The surface this nanobody covers on its target, a DUF995 domain-containing protein from Paracoccaceae, combines strands bearing hydrophobic side chains with loops rich in acidic ones. All structures and binding outcomes here are computed predictions, not measurements.

Target sequence: MLKYITLILFWVVQPSFAETIVTPDQFEKLSTDKTLYFSFEGKPFGVEQFFKDRRSKWRYEDGTCEDGEWFADNDLICFNYDGGLETICWHFLKTDDGYAARAEGAPKNEVLKLESIDTKPLLCSGKGLAV

Starting binder: QVQLQESGGGLVQAGGSLRLSCTASGRIFSFLVMGWFRQAPGKDREFVAAINWSGSSTDNAGSVKGRFTISRDNAKNTVYLQMNSLKPEDTAVYYCAAKDLAVRYWSDDESYWGQGTQVTVSS

Predicted complex (target, then binder):
């Protein structure tokens, strides 16, 4: 009995990202009353909760949070924080794999990936406990 | 890991100008915040200035506002501190620093630091 071993060649295709710009109005619809979870190179990067009137709250790696806002600058989504953190502006992008954010002037392959969206409030640590 | 190297320090007369440079190498990302700190003899290290990736937003300590300007050239991975109207109290070792945007505070543990460059302002 002759046994055939069929070699199925799996073509490993590197992802080709077709990108479109998410406009500020589209971003507002996507983000308002949501919590957005970002990663960089497969590792958690940060979490931002969004409110009405383009208000937001960012959680740092140490679990502390800072209130802020975002505004549009043409197609850029720019963030200010009440604690005086430097303004950071992003291109928000839709790709075949979901959404991404690229900092203004960053290389094309350097993006934050939006990993998930939910409606859970941020849990912020260290406020009263830092006593 | 990011490595930082300062240059451009030296001796200058009061009222003079210097430009410090900080060249970054290693794994450099566009979400690094770059800044300058200084430490005078017998004093704590103090913040001088910071700049975001695009150079669109800067922050300066009140003591140097209007005199010092931070800028960057991302093609050279270099951050500059233009220091004008120098005073003797500006005499210090100036350190370049970098931190990830996701890290809230500048610290010895979670920030990257250069070796420092001496600035001396004579009367």
């Amino acid at each position: 009995m002759l046994k055939y071993i069929t070699l199925i060649l799996f073509w490993v295709v590197q992802p080709s990202f077709a990108e479109t710009i998410v406009t500020p109005d589209q971003f507002e619809k996507l983000s308002t009353d949501k919590t957005l979870y970002f990663s960089f190179e497969g590792k958690p990067f940060g979490v931002e909760q969004f409110f009405k009137d383009r208000r937001s709250k960012w959680r740092y790696e140490d679990g502390t949070c800072e209130d802020g806002e975002w505004f549009a600058d043409n197609d850029l989504i720019c963030f200010n924080y009440d604690g005086g953190l430097e303004t950071i502006c992003w291109h928000f992008l839709k790709t075949d794999d979901g959404y991404a954010a690229r900092a203004e002037g960053a290389p094309k392959n350097e993006v934050l990936k939006l990993e998930s969206i939910d409606t859970k409030p941020l849990l912020c640590s260290g406020k009263g406990l830092a006593v | 890991q990011v490595q930082l190297q300062e240059s451009g320090g030296g001796l200058v007369q009061a009222g003079g100008s210097l430009r410090l440079s900080c060249t970054a190498s290693g794994r450099i990302f566009s979400f690094l915040v770059m800044g300058w700190f200084r430490q005078a003899p017998g004093k704590d290290r103090e913040f001088v200035a910071a700049i975001n990736w695009s150079g669109s937003s800067t922050d300066n300590a009140g003591s140097v506002k209007g005199r010092f300007t931070i800028s960057r050239d991302n093609a050279k991975n270099t951050v500059y501190l233009q220091m004008n109207s120098l005073k003797p109290e500006d005499t210090a070792v100036y350190y370049c620093a970098a931190k990830d945007l996701a890290v809230r505070y500048w610290s010895d543990d979670e920030s990257y630091w250069g070796q420092g460059t001496q600035v001396t302002v004579s009367s």

Numbering is sequential along each chain, not by antibody convention. Initially, the binder's CDR1 loop meets target Phe40, Phe45 and Glu110, CDR2 lies by target Thr87, and CDR3 reaches target Tyr60, Glu61, Ile88 and Trp90. Each candidate makes replacements in the parent, the best binder so far.

Q: Is the Phe29Leu, Ala102Ser, Trp106Phe candidate predicted to bind worse than the starting design?

A: No, better, and it becomes the parent. In CDR1, Leu29 keeps target Phe40 and Glu110 and adds Phe45, perhaps because a flexible hydrophobic side chain fits these rings more easily. In CDR3, Ser102 preserves the backbone hydrogen bond to target Glu61, while position 106 makes no lasting contact either way. The pose also shifts, and no single replacement can be credited.

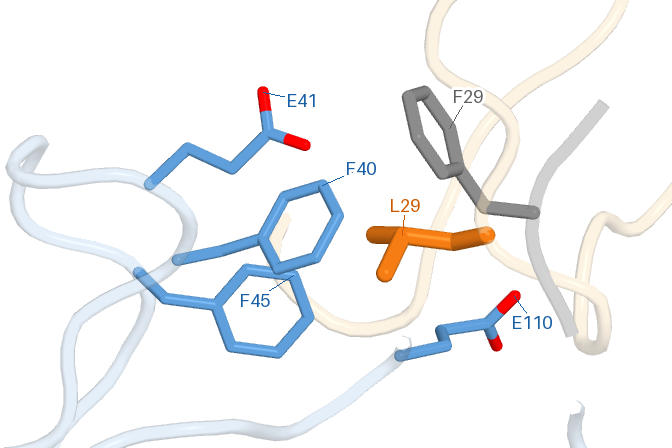
Phe29Leu, with the old side chain gray, the new one orange, and target Phe40, Glu41, Phe45 and Glu110 blue. Each close-up shows one of several predicted models, with close polar atoms joined by dashes; some don't hold up in repeat predictions, and the text doesn't count them.

Q: Should Asn52Ser, Ser102Thr, Val103Gly and Glu110Tyr together be considered a downgrade?

A: Yes, a large predicted downgrade. In the parent, Asn52 in CDR2 rests against target Glu86, and the three CDR3 positions lie by target Glu61. The candidate cannot be placed reliably, so its contacts offer no explanation.

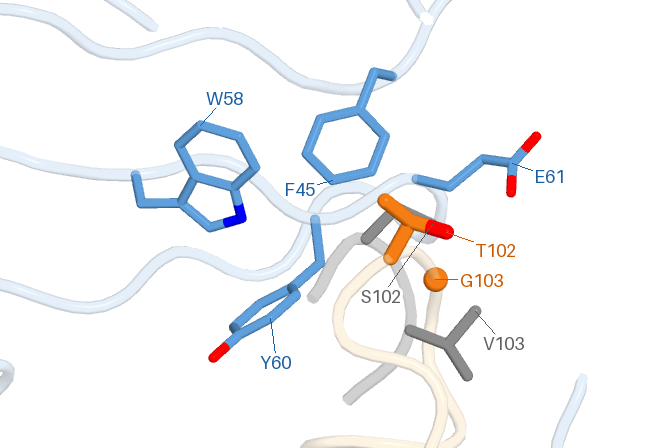
Ser102Thr and Val103Gly with target Phe45, Trp58, Tyr60 and Glu61.

Q: After Leu29Val, Asn52Arg, Trp53Arg and Glu110Asn, does the binder attach better?

A: No, it is predicted to attach less well. The shorter Val29 loses target Phe45, and Arg53 in CDR2 gives up tryptophan's contact with target Ile88. Arg52 and Asn110 gain hydrogen bonds to target Glu86 and Glu61 respectively, but these apparently do not repay the lost hydrophobic packing.

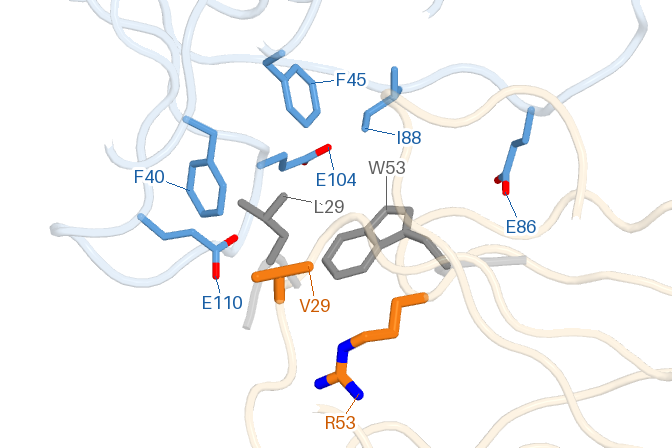
Leu29Val and Trp53Arg with target Phe40, Phe45 and Ile88.

Q: Would a candidate with Ser54Tyr, Ser102Phe and Arg104Met be preferred over the parent?

A: No, the parent is predicted to bind far better, and the candidate finds no dependable pose. Methionine cannot reproduce the hydrogen bond from Arg104 in CDR3 to target Thr64, and Phe102 may crowd target Phe45. Ser54 in CDR2 has no stable contact to lose.

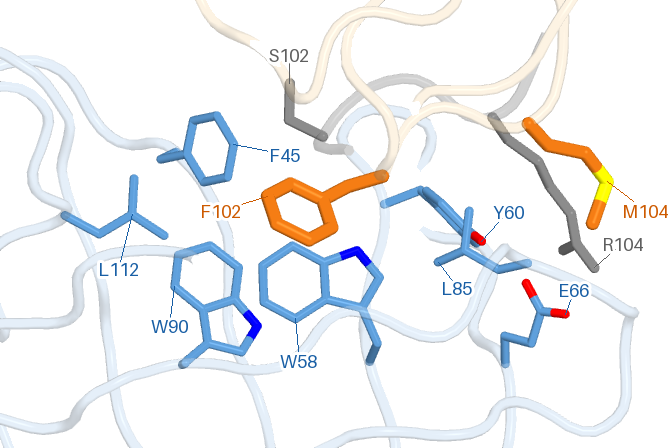
Ser102Phe and Arg104Met laid onto the parent's pose, with target Phe45, Trp58 and Tyr60.

Q: Suppose Leu29Val, Phe31Arg, Val103Leu and Tyr105Lys are present. Is this a poorer binder?

A: Yes, a much poorer one by prediction, and its placement is uncertain. The parent's Phe31 in CDR1 lies against target Trp90 and Ala103, a nonpolar spot that plausibly resists a charged arginine, though the other replacements may contribute.

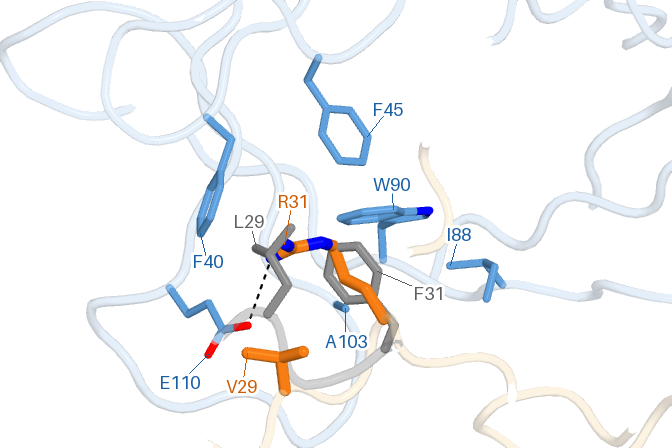
Phe31Arg and Leu29Val with target Phe40, Phe45, Trp90 and Ala103.

Q: Do Met34Phe, Asn52Trp, Ser56Gly and Asp100Val improve affinity?

A: Yes, predicted affinity improves, and all four are carried forward. Where Asn52 meets target Glu86, Trp52 reaches target Ile88, Cys89 and Ala103, a nonpolar patch suited to a broad ring. Val100 gives up aspartate's contact with target Phe45, and positions 34 and 56 remain without steady partners. The pose shifts, with binder Ser54 and Ser57 gaining hydrogen bonds to the target backbone. Trp52 is a plausible contributor, but is not tested alone.

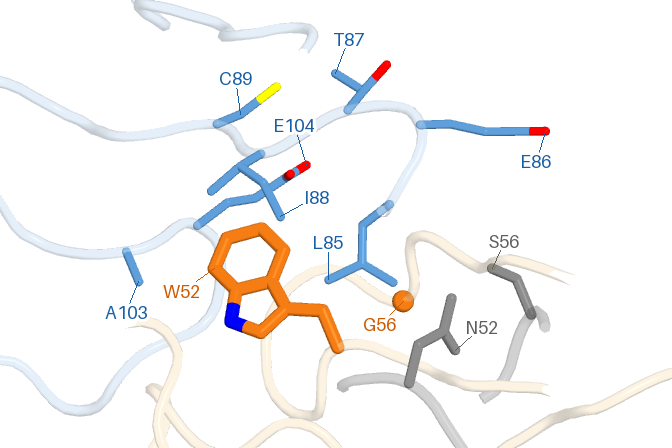
Asn52Trp and Ser56Gly with target Glu86, Ile88, Cys89 and Ala103.

Q: Is the Phe31Leu, Val103Ala candidate worse at binding than the parent?

A: No, it is predicted to be better and becomes the parent. Leu31 keeps the aromatic cluster of target Phe40, Phe45 and Trp90 but loses Leu112, and binder Trp52 loses target Cys89. Binder position 103 only grazes target Tyr60 and Glu61, as before. Smaller side chains may fit more comfortably, but the contacts do not explain the gain.

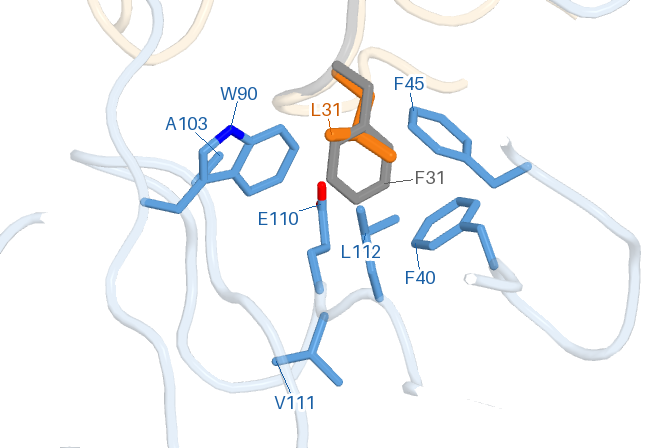
Phe31Leu with target Phe40, Phe45, Trp90 and Leu112.

Q: Should the Ser30Ala, Val100Asp, Ser102Ala, Arg104Lys candidate count as a downgrade?

A: Yes, a steep one in the prediction. Without hydroxyls, Ala30 and Ala102 keep only their backbone hydrogen bonds to target Glu110 and Glu61. Lys104 still lies on target Tyr60 but loses arginine's bonds to target Thr64 and Cys65, while Asp100 merely brushes target Phe45. The combined loss of hydrogen bonds is the likely cost.

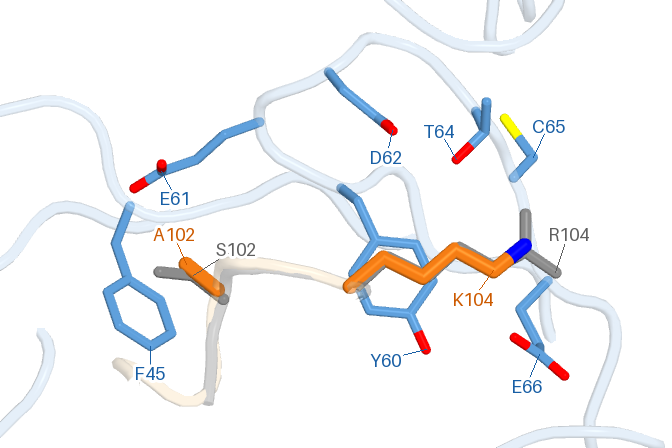
Ser102Ala and Arg104Lys with target Tyr60, Glu61, Thr64 and Cys65.

Q: With Leu31Ala and Leu101Met, does the binder attach better than before?

A: No, modelled attachment is weaker. Ala31 keeps target Phe45 but no longer reaches Phe40 or Trp90. Met101 in CDR3 retains leucine's partners, target Ile88 and Trp90, so the shortened position 31 is the more visible suspect.

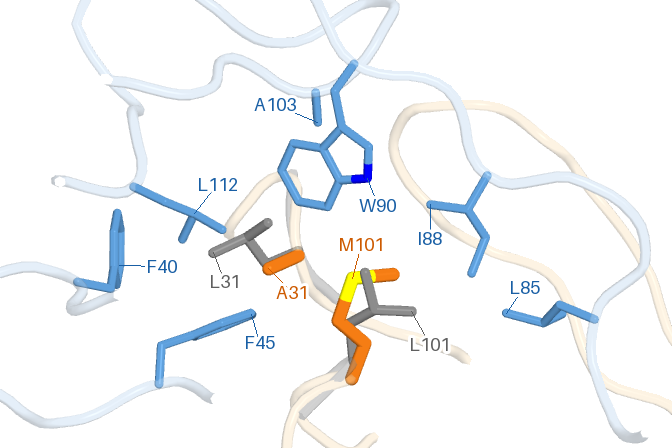
Leu101Met and Leu31Ala with target Phe40, Phe45, Ile88 and Trp90.

Q: Would the Leu29Lys, Val100Ile, Ser102Thr candidate be preferred for engaging the target?

A: No, the parent is expected to bind far better. Lys29 trades packing against target Phe40 for a salt bridge with target Glu41, Ile100 gains target Phe45, and Thr102 adds target Trp58. Extra contacts need not help: the salt bridge may be a poor exchange, or the added bulk may strain CDR3.

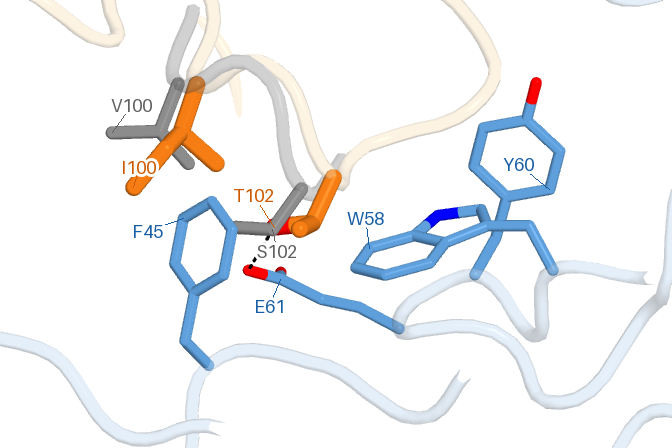
Ser102Thr and Val100Ile with target Phe45, Trp58, Tyr60 and Glu61.

Q: Suppose the binder carries Leu29Ile and Ser30Thr. Does it become poorer?

A: Yes, it is predicted to be poorer. Both CDR1 positions keep their contacts and add packing against target Glu110, while binder Ser54 loses its hydrogen bond to the backbone of target Ala106. Both new side chains branch near the backbone, which may disturb the loop's fit.

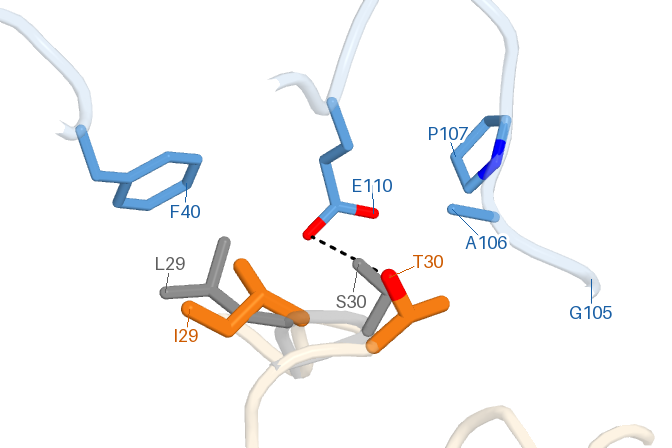
Ser30Thr and Leu29Ile with target Phe40, Ala106 and Glu110.

Q: Does affinity improve with Ser30His, Leu101Val and Arg104Phe?

A: No, computed affinity drops sharply, and no trustworthy pose emerges. Phe104 cannot supply arginine's hydrogen bonds to target Thr64 and Cys65. His30 may be too large beside target Glu110, and Val101 too short for target Trp90.

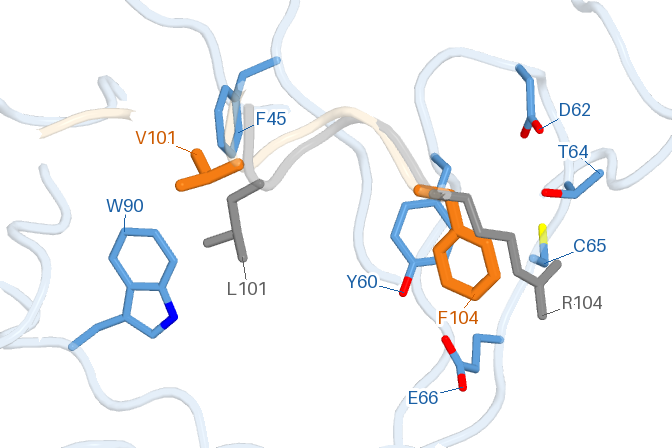
Leu101Val and Arg104Phe laid onto the parent's pose, with target Tyr60, Thr64, Cys65 and Trp90.

Q: Is the Val33Ala, Trp52Ser, Ser102Thr candidate worse at binding the target?

A: Yes, it is predicted to be far worse. Ala33 in CDR1 loses target Leu85, and Ser52 leaves target Ile88 and Ala103 for a hydrogen bond with Glu86. Thr102 again adds target Trp58, but the pose shifts and binder Leu31 loses target Phe40. Reduced hydrophobic coverage probably contributes.

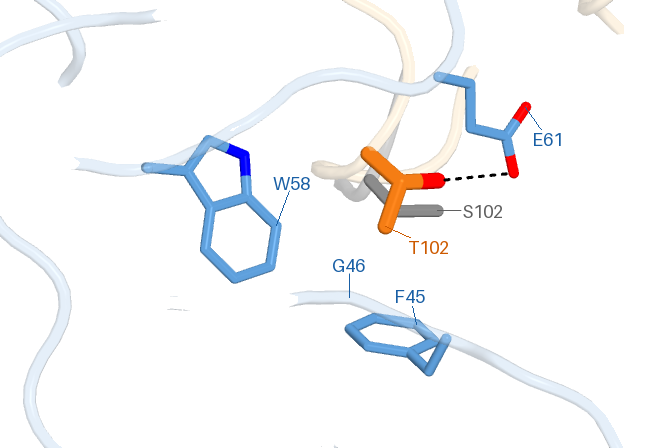
Ser102Thr with target Phe45, Gly46, Trp58 and Glu61.

Q: Do Ser54Gly, Thr58Glu and Leu101Val amount to a downgrade?

A: Yes, a major predicted downgrade. Gly54 loses serine's hydrogen bonds to the backbone of target Glu104 and Ala106. Val101 keeps target Ile88 but exchanges Trp90 for Phe45. Glu58 in CDR2 hardly meets the target, though its charge may be unwelcome near an acidic loop.

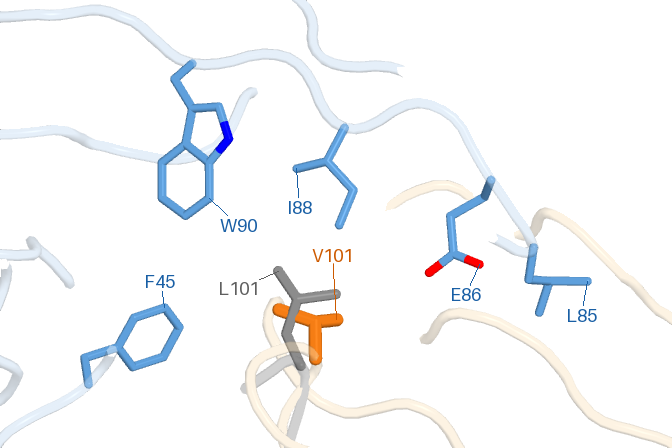
Leu101Val with target Phe45, Ile88 and Trp90.

Q: After Ile28Asp, Leu29Val, Ile51Leu and Ser102Asp, is attachment better?

A: No, predicted attachment is much weaker, and the pose is unresolved. In the parent, positions 28 and 51 only skim the target, and Leu29 meets target Phe40. The new aspartates would sit near target Glu110 and Glu61, making charge repulsion a reasonable guess.

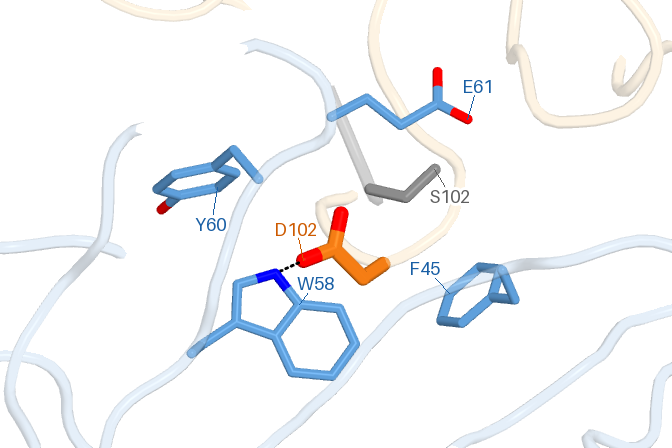
Ser102Asp with target Phe45, Trp58, Tyr60 and Glu61.

Q: Would a binder with Trp52Ser, Leu101Pro, Ser102Thr and Ala103Ile be preferred over the parent?

A: No, the parent's modelled binding is far better. Ser52 again swaps its nonpolar patch for target Glu86, and Pro101 loses target Trp90. Ile103 gains packing against target Glu61, but Thr102 loses its hydrogen bonds there and bonds to the backbone of target Phae45 instead. The pose shifts, possibly because proline reshapes CDR3.

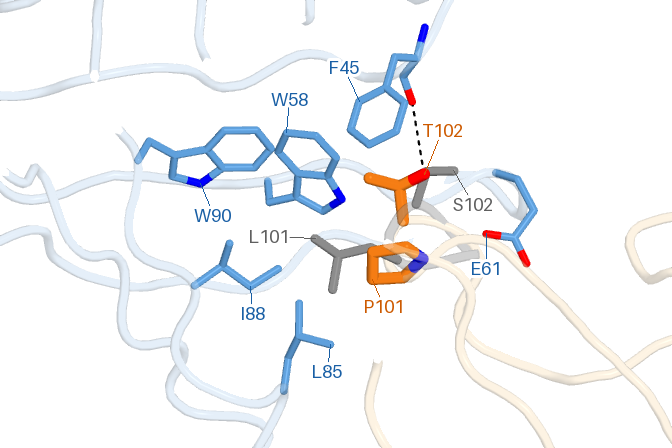
Ser102Thr and Leu101Pro with target Phe45, Glu61, Ile88 and Trp90.

Q: Suppose Ala50Tyr and Val100Asn are introduced. Is the binder poorer?

A: Yes, it is expected to be poorer. Tyr50 in CDR2, like alanine, scarcely reaches the loop holding target Gly84 and Leu85, and Asn100 only brushes target Phe45. Binder Asp59 loses its contacts with that loop, perhaps displaced by the larger ring.

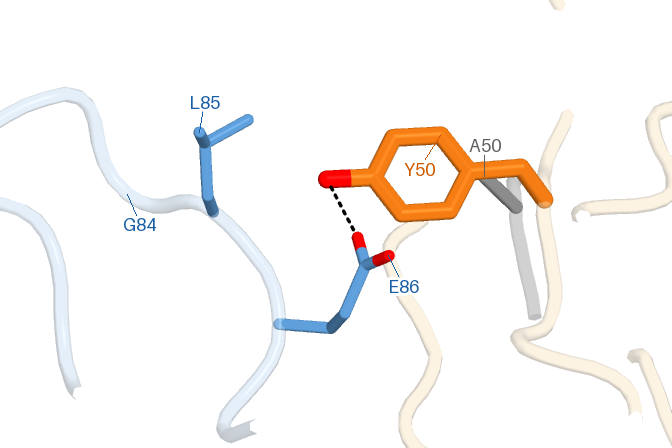
Ala50Tyr with target Gly84, Leu85 and Glu86.

Q: Do Trp52Asn, Ser102Ala and Ala103Val raise affinity for the target?

A: No, predicted affinity falls greatly with these three starting residues restored. Asn52 gives up the packing against target Ile88 and Ala103, and Ala102 loses the side-chain hydrogen bond to target Glu61. Val103 sits more firmly against that glutamate, apparently without compensating.

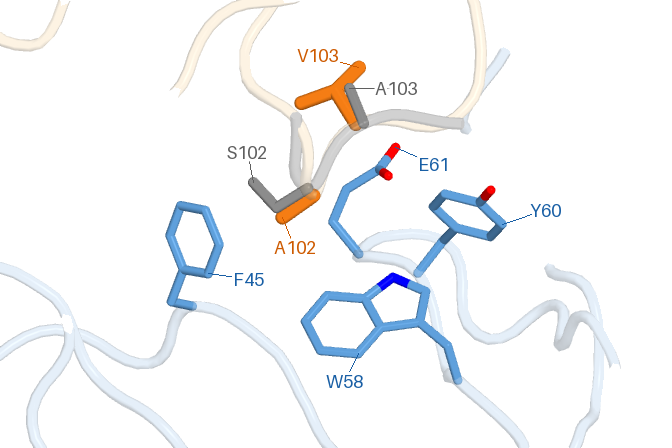
Ser102Ala and Ala103Val with target Phe45, Trp58, Tyr60 and Glu61.

The best design overall carries Phe29Leu, Phe31Leu, Met34Phe, Asn52Trp, Ser56Gly, Asp100Val, Ala102Ser, Val103Ala and Trp106Phe. It is predicted to bind far better than the start, with a confidently modelled interface.

Final binder: QVQLQESGGGLVQAGGSLRLSCTASGRILSLLVFGWFRQAPGKDREFVAAIWWSGGSTDNAGSVKGRFTISRDNAKNTVYLQMNSLKPEDTAVYYCAAKVLSARYFSDDESYWGQGTQVTVSS

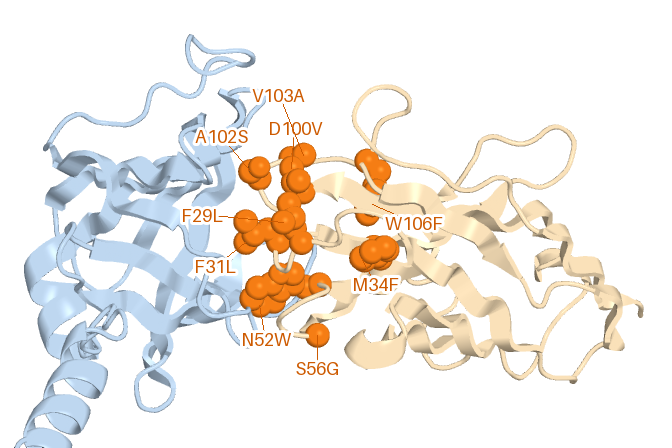
The final complex, with the target pale blue, the binder pale orange and side chains that differ from the start as orange spheres.

Because replacements always come in groups, preferences at single positions are inferences. The predictions favor well-fitted hydrophobic side chains on the target's strands: binder Leu29 on target Phe40, Leu31 on target Phe40, Phe45 and Trp90, Leu101 on target Ile88 and Trp90, and the broad Trp52 on target Ile88 and Ala103. Binder Val33 and Asp59 cover target Leu85.

Around this core, they favor precise polar partners: small serines at binder positions 30 and 102 for target Glu110 and Glu61, serines at 54 and 57 for the target backbone, and Arg104 for target Tyr60, Thr64 and Cys65. Binder Arg27, never varied, forms a salt bridge with target Glu41.

They disfavor candidates that shrink binder position 52, cut 31 to alanine, replace Leu101 or Arg104, or put charge on the aromatic cluster. The same goes for valine or isoleucine at 29 and for every tested departure from serine at 30 or 102, even to the closely related threonine.